User: The target is Acyl-CoA-binding domain-containing protein 5A, from Pancrustacea, possibly a single domain of it.

Target sequence: MKNEYDSNANLRYGAFRRSTMAGSSPQQQFDAAVQLIRGLPKDGPFQPSNDMKLRLYGFFKQATEGPCTQPAPSFWDVVGKAKWAAWKNLGDLPSEQAMTSYVDEIKQTSVGV

Starting minibinder: NALAELERALSGLLFLRPEKVAKAYVKAIKAFKASGTDPKTVRKIVKEFAKSIDDRLDWLDGSAEEKRRRLKRILRRAARQ

Predicted starting complex, target first:
């Protein structure tokens, strides 16, 4: 039986799993999770819900840029407003907490299980 | 006014089908034209609405090129009417 992912995705999945098991820092786990997500095929078995995509986006922005200071986009920009809100609503969540929350989202999916 | 009506129509549309969003945009375009909005300004608004539909299909709903083309045509047609 062969894996459902190509060999690059399997390597990134392995790196992510090892990062969660070996006492890695929140930063190290976050970096591995981001690499895993960026390497996933668009037409693969991992198809996150819109809510999950927004949560991952918010945690990523908080972890990398801190609290949102950007103004809301135009109200007719439905996707932009949703992305902005997902980030803005995290408030003063510390970057390290945002990293662990991002990792936890991945752990809850078939990719991270 | 047209912006207030659009804002109400889009309230809670985060996960609505892009067809419903396009309907709200068409209504707003018609209202802008009826209020005498300059044609160059109407074209800019249509361009922004079309980009929002593209972003939605790319981000939230997945891609259907036929649906993308159809919804953008609807917006452009509304601008010409």
């Amino acid at each position: 039986m062969k894996n459902e992912y190509d060999s690059n995705a399997n390597l990134r999945y392995g790196a992510f799993r090892r990062s969660t098991m070996a006492g890695s820092s929140p930063q190290q786990q976050f970096d591995a999770a981001v690499q895993l997500i960026r390497g996933l095929p668009k037409d693969g078995p991992f198809q996150p819900s819109n809510d999950m995509k927004l949560r991952l986006y918010g945690f990523f922005k908080q972890a990398t840029e801190g609290p949102c200071t950007q103004p809301a986009p135009s109200f007719w920009d439905v996707v932009g407003k949703a992305k902005w809100a997902a980030w803005k609503n995290l408030g003063d969540l510390p970057s390290e907490q945002a990293m662990t929350s991002y990792v936890d989202e991945i752990k809850q999916t078939s990719v991270g299980v | 006014n047209a912006l207030a009506e659009l804002e109400r129509a889009l309230s809670g549309l985060l996960f609505l089908r892009p067809e419903k969003v396009a309907k709200a945009y068409v209504k707003a375009i018609k209202a802008f034209k009826a209020s005498g909005t300059d044609p160059k300004t109407v074209r800019k608004i249509v361009k922004e609405f079309a980009k929002s539909i593209d972003d939605r299909l790319d981000w939230l709903d997945g891609s259907a090129e036929e649906k993308r083309r159809r919804l953008k045509r609807i917006l452009r047609r509304a601008a010409r009417q």

Reply: Every structure and binding outcome discussed here is computed rather than measured.

User: What would you anticipate from L10F with F15E in the binder? The starting design has no reliable placement on the target, so neither Leu10 nor Phe15 has known contacts.

Reply: A predicted decline. The variant is also unplaced, so contacts offer no explanation.

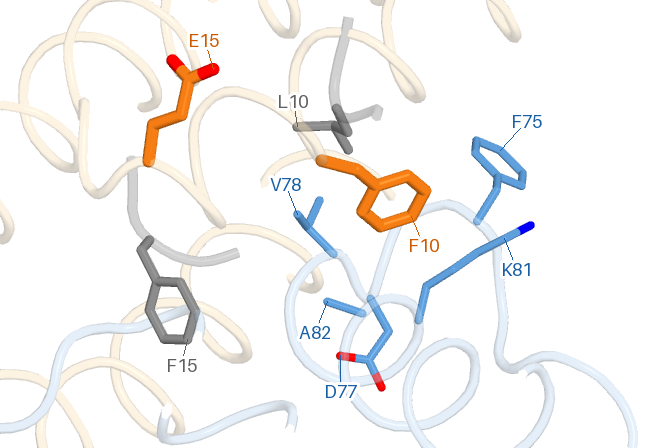
L10F and F15E near target Phe75, Asp77 and Val78, with old side chains gray, new ones orange and target residues blue. These views use one predicted model apiece and draw its polar contacts as dashes; the discussion ignores those that don't recur across predictions.

User: With A4E in helix 1, again without known contacts, does the binder hold on as well?

Reply: No, it is predicted to hold less well, and its position stays uncertain.

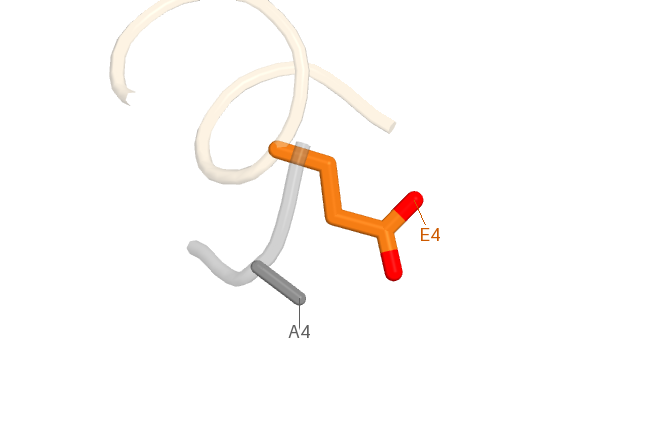
A4E, with no target residue close enough to draw.

User: Tell me whether L10V, in the same unplaced helix, gains or loses affinity.

Reply: It loses predicted affinity. Valine suits helices less than leucine does, which may contribute.

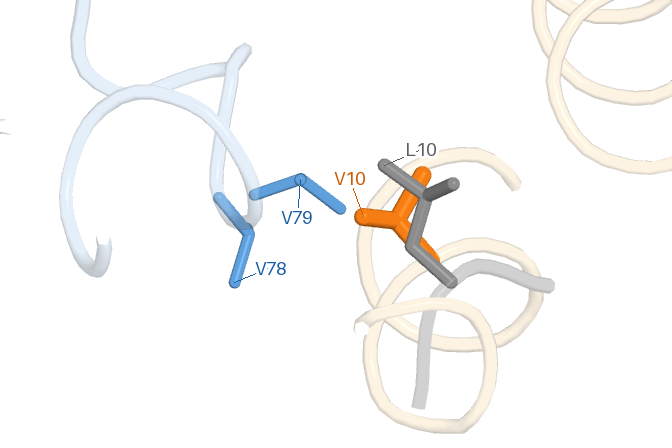
L10V beside target Val78 and Val79.

User: What would you expect from W59E with L60N, two helix 3 positions without known partners?

Reply: A computed decline. Two hydrophobic side chains turn polar, but no dependable complex shows whether that is why.

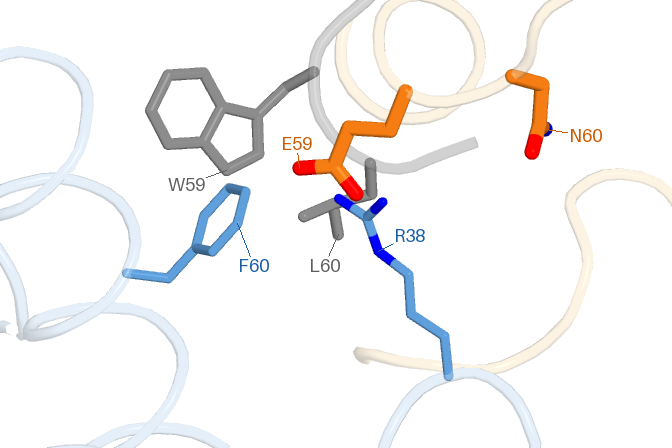
W59E and L60N near target Arg38 and Phe60.

User: Does Y25R with E48L hold on as well? These sit in helices 2 and 3, also without assigned contacts.

Reply: No, modelled binding weakens, and there is still no trustworthy interface to interpret.

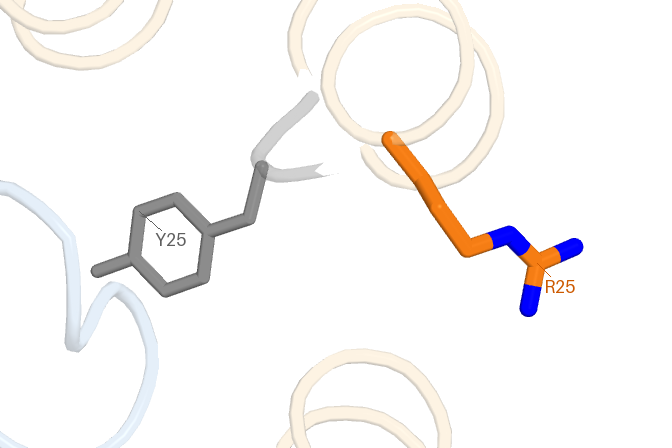
Y25R, with no target residue within drawing range.

User: Does affinity rise or fall with E7I in helix 1 and S52N in helix 3, whose partners are likewise unknown?

Reply: It is predicted to fall, with docking still unresolved. The starting design remains the incumbent.

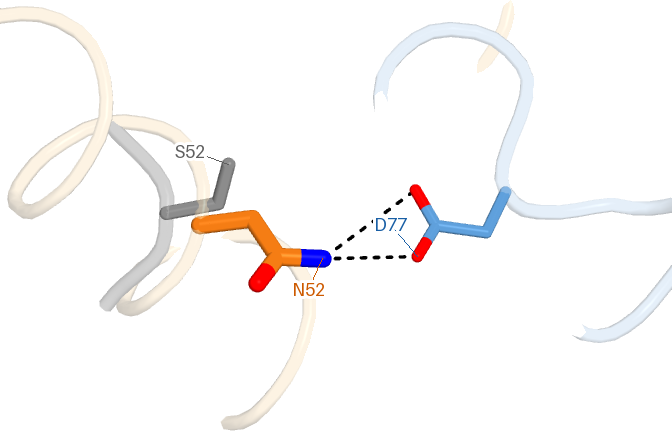
S52N near target Asp77.

User: What do you anticipate from L3F with W59F? Neither Leu3 in helix 1 nor Trp59 in helix 3 has established contacts.

Reply: A predicted improvement, and this variant becomes the incumbent. The binder now settles into place. Its Phe3 rests against target Phe75 and Trp76. Its Phe59 lies among target Lys53, Leu54, Tyr57, Val79 and Lys83, with a backbone hydrogen bond to Lys53. The rings plausibly anchor two hydrophobic patches, though neither swap can take sole credit.

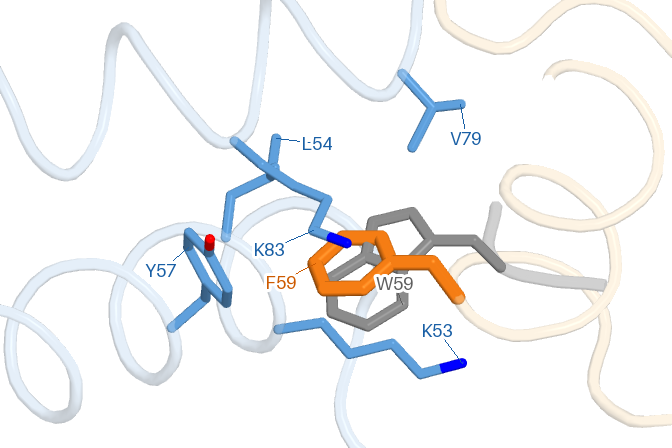
W59F among target Lys53, Leu54, Tyr57, Val79 and Lys83.

User: Binder Phe3 touches target Phe75 and Trp76, and binder Glu7 touches Phe75. Does F3K with E7K hold on as well?

Reply: No, predicted binding is far weaker, and the placement becomes unreliable. Two lysines probably make a poor cover for this aromatic patch.

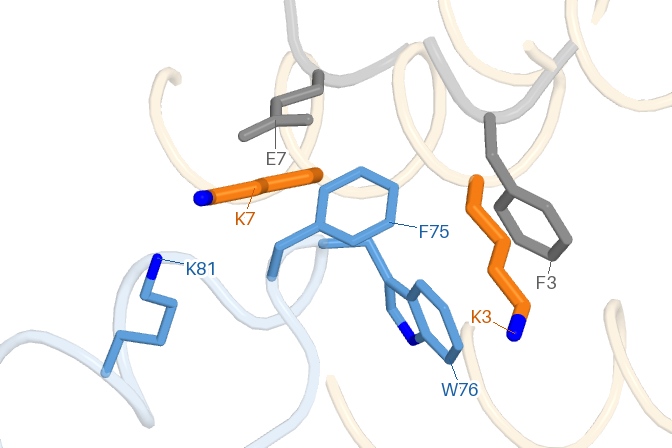
F3K and E7K beside target Phe75, Trp76 and Lys81.

User: Binder Ile45, in helix 3, makes no consistent contact. Does I45L gain or lose affinity?

Reply: It gains predicted affinity and is carried forward. Leu45 reaches target Trp76, and binder Glu48 picks up a hydrogen bond to that residue. Leucine branches farther from the backbone than isoleucine, which may help it meet the ring.

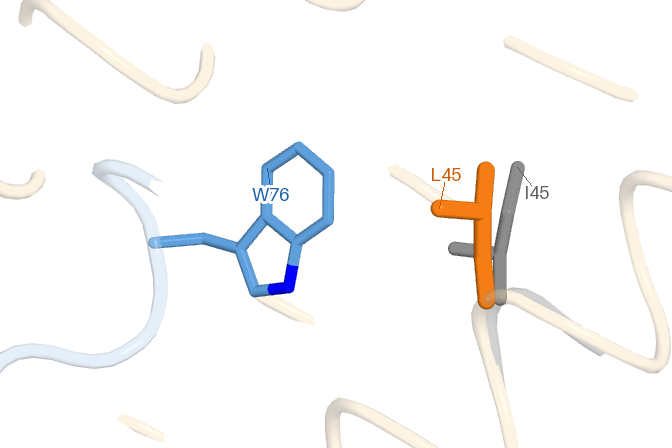
I45L beside target Trp76.

User: What would D55R with D61P do? Binder Asp55 sits near the like-charged target Asp77, while Asp61, in a loop, has no regular partner.

Reply: A large predicted decline, with no convincing docked position. Arginine should suit Asp77, so the rigid proline is a suspect, but this pair cannot separate their effects.

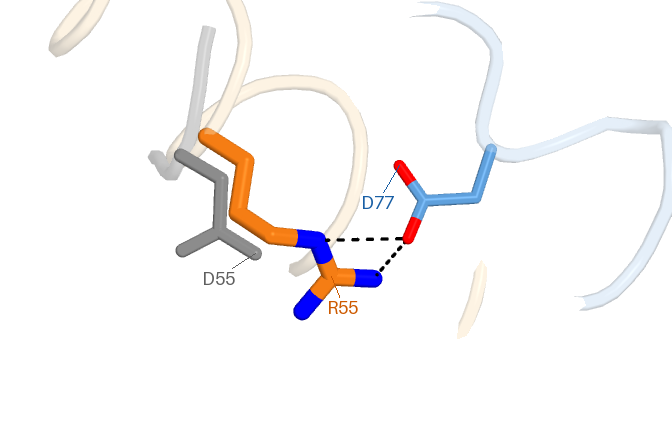
D55R near target Asp77.

User: Does the binder hold on as well with S52A, D55R and R56V in helix 3? Ser52 grazes target Trp76, Asp77 and Val78, Asp55 faces Asp77, and Arg56 leans on Val79.

Reply: Yes, and far better in the predictions, making this the incumbent. Arg55 forms a salt bridge with target Asp77, Val56 keeps the Val79 contact, and Ala52 brushes Trp76 and Asp77. Binder Phe59 trades target Tyr57 for Asn50, while binder Leu60 leaves Asn50 and Glu48 loses its hydrogen bond. Turning repulsion into attraction probably helps, although the three swaps share the credit.

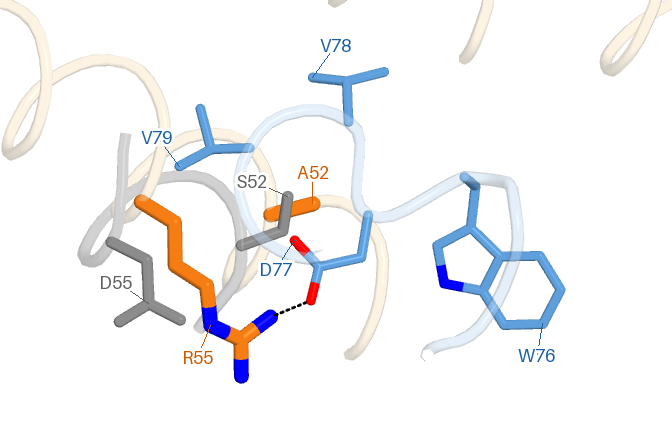
D55R and S52A beside target Trp76, Asp77, Val78 and Val79.

User: Is affinity gained or lost with L16A, F49M and D61E? The binder's loop residue Leu16 touches target Val78 and Val79, its Phe49 meets Trp76, and its Asp61 has no lasting contact.

Reply: Much predicted affinity is lost, along with any clear placement. Shortening Leu16 and removing the Phe49 ring could both erode hydrophobic packing, but no swap is isolated.

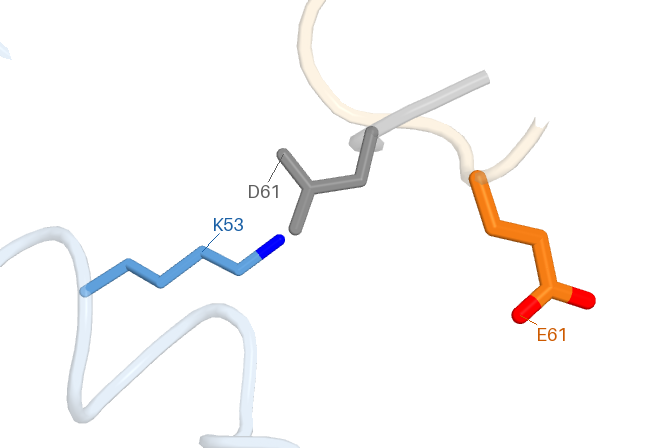
D61E near target Lys53.

User: What would you expect from F3W, E7R and F59M? Binder Phe3 and Glu7 lie against target Phe75, Phe3 also meets Trp76, and Phe59 contacts Asn50, Lys53, Leu54, Val79 and Lys83.

Reply: A steep computed decline, leaving the docking uncertain. Both apparent anchors change at once. Tryptophan may be too bulky or methionine too flexible, and Arg7 may also contribute.

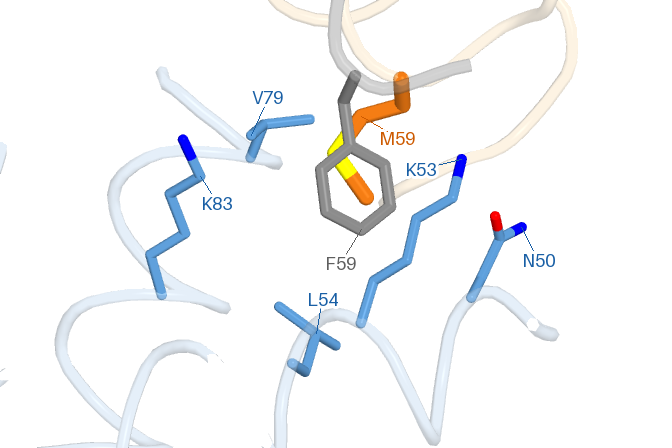
F59M among target Asn50, Lys53, Leu54, Val79 and Lys83.

User: Binder Leu16 touches target Val78 and Val79, and binder Arg55 pairs with Asp77. Does L16M with R55Q hold on as well?

Reply: No, it is predicted to hold far less well. Met16 keeps no consistent contact. Gln55 touches target Asp77 and Val79, and hydrogen bonds to Asp77 and the backbone of Val78 and Val79. Those bonds apparently cannot offset losing the salt bridge and the leucine packing together.

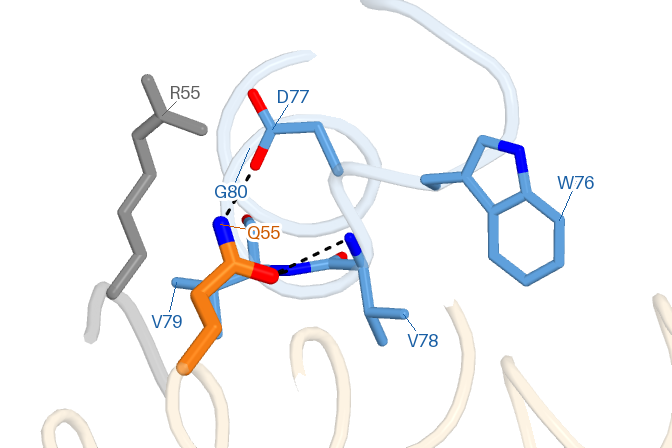
R55Q beside target Asp77, Val78 and Val79.

User: Neither Leu14, in a binder loop, nor Ala24, in helix 2, regularly touches the target. Does L14V with A24I gain or lose affinity?

Reply: It gains predicted affinity and becomes the incumbent. Neither new residue engages the target, and binder Tyr25 stops packing against target Trp76. Contacts do not explain the gain, which might come from packing within the binder.

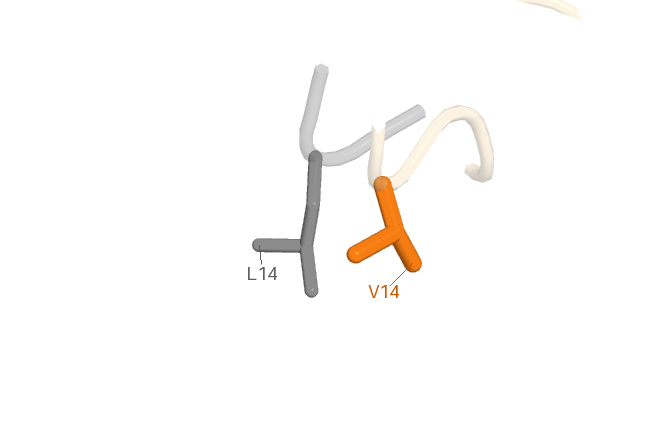
L14V, with no target residue near enough to show.

User: Binder Glu48 rests against target Trp76. What do you anticipate from E48R?

Reply: A large predicted decline. Arg48 still touches Trp76, and binder Leu60 adds a backbone hydrogen bond to target Lys53, so contacts leave this unexplained. The charge reversal may disturb an already lysine-rich helix.

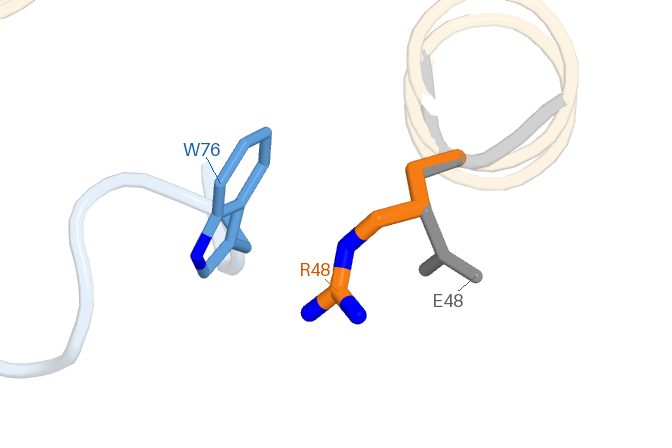
E48R beside target Trp76.

User: Binder Asp61 still has no regular partner. Does D61P alone hold on as well?

Reply: No, modelled binding is weaker. Pro61 only skims target Gln47 and Lys53, and binder Glu48 loses contact with Trp76. Proline may constrain the loop after helix 3 unfavorably, consistent with the earlier variant that carried it.

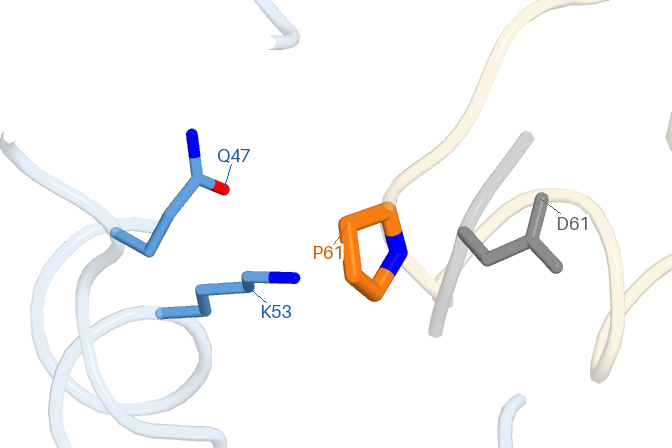
D61P near target Gln47 and Lys53.

User: Binder Ala28, in helix 2, makes no sustained target contact. Does A28G gain or lose affinity?

Reply: It loses a great deal of predicted affinity. Gly28 also stays clear of the target, but the interface shifts. Binder Leu6, Leu10 and Phe49 let go of target Phe75, Val78 and Trp76, respectively. Binder Phe15 now meets target Asp51, and binder Leu16 touches Val79 and hydrogen bonds through backbone to Asn50. Glycine probably loosens the helical scaffold.

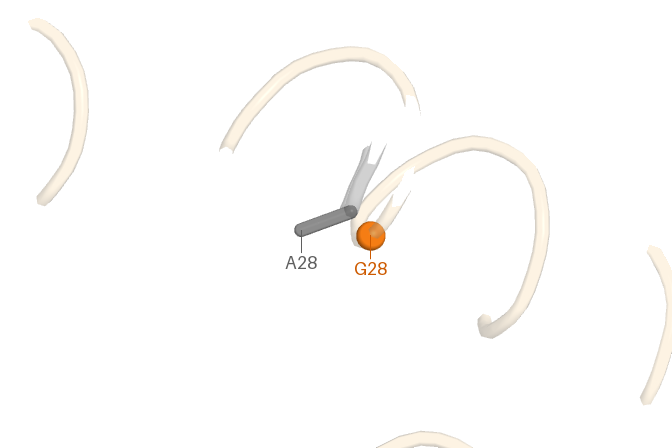
A28G, with no target residue close enough to draw.

User: Which design is best overall, and what does this target want?

Reply: The best carries L3F, L14V, A24I, I45L, S52A, D55R, R56V and W59F. It is predicted to bind far better than the start, with a confidently modelled interface.

Final sequence: NAFAELERALSGLVFLRPEKVAKIYVKAIKAFKASGTDPKTVRKLVKEFAKAIDRVLDFLDGSAEEKRRRLKRILRRAARQ

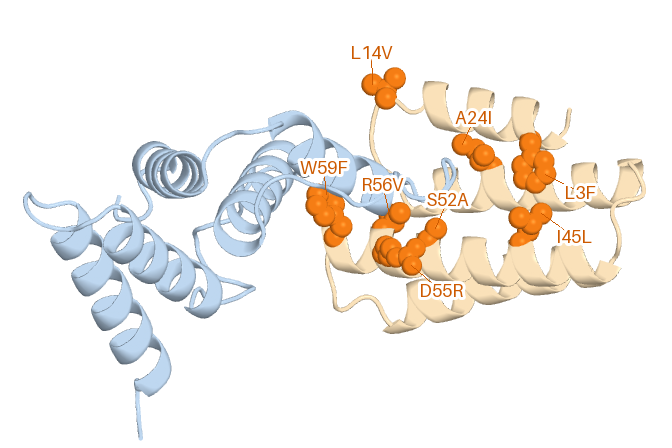
The final complex, with the target pale blue, the binder pale orange and side chains that differ from the start as orange spheres.

The predictions favor a largely hydrophobic cover for the target's Phe75 and Trp76 loop. Binder Phe3, Leu6 and Leu10 meet both rings, Leu10 also reaches target Val78, and binder Glu7 flanks Phe75. Binder Leu45, Glu48 and Phe49 surround Trp76, while binder Tyr25 hydrogen bonds to its backbone.

They also favor positive Arg55 opposite target Asp77, compact Val56 against target Val79, and Phe59 against target Asn50, Lys53, Leu54 and Val79. Several of these preferences rest on combined swaps, so individual contributions are uncertain. Away from the interface, they favor Val14 together with Ile24.

In the binder, the predictions argue against arginine at 48, glycine at 28 and proline at 61. Less directly, they discourage positive charges at 3 and 7 beside the target's aromatic loop, replacing Leu16, and giving up the salt bridge to target Asp77.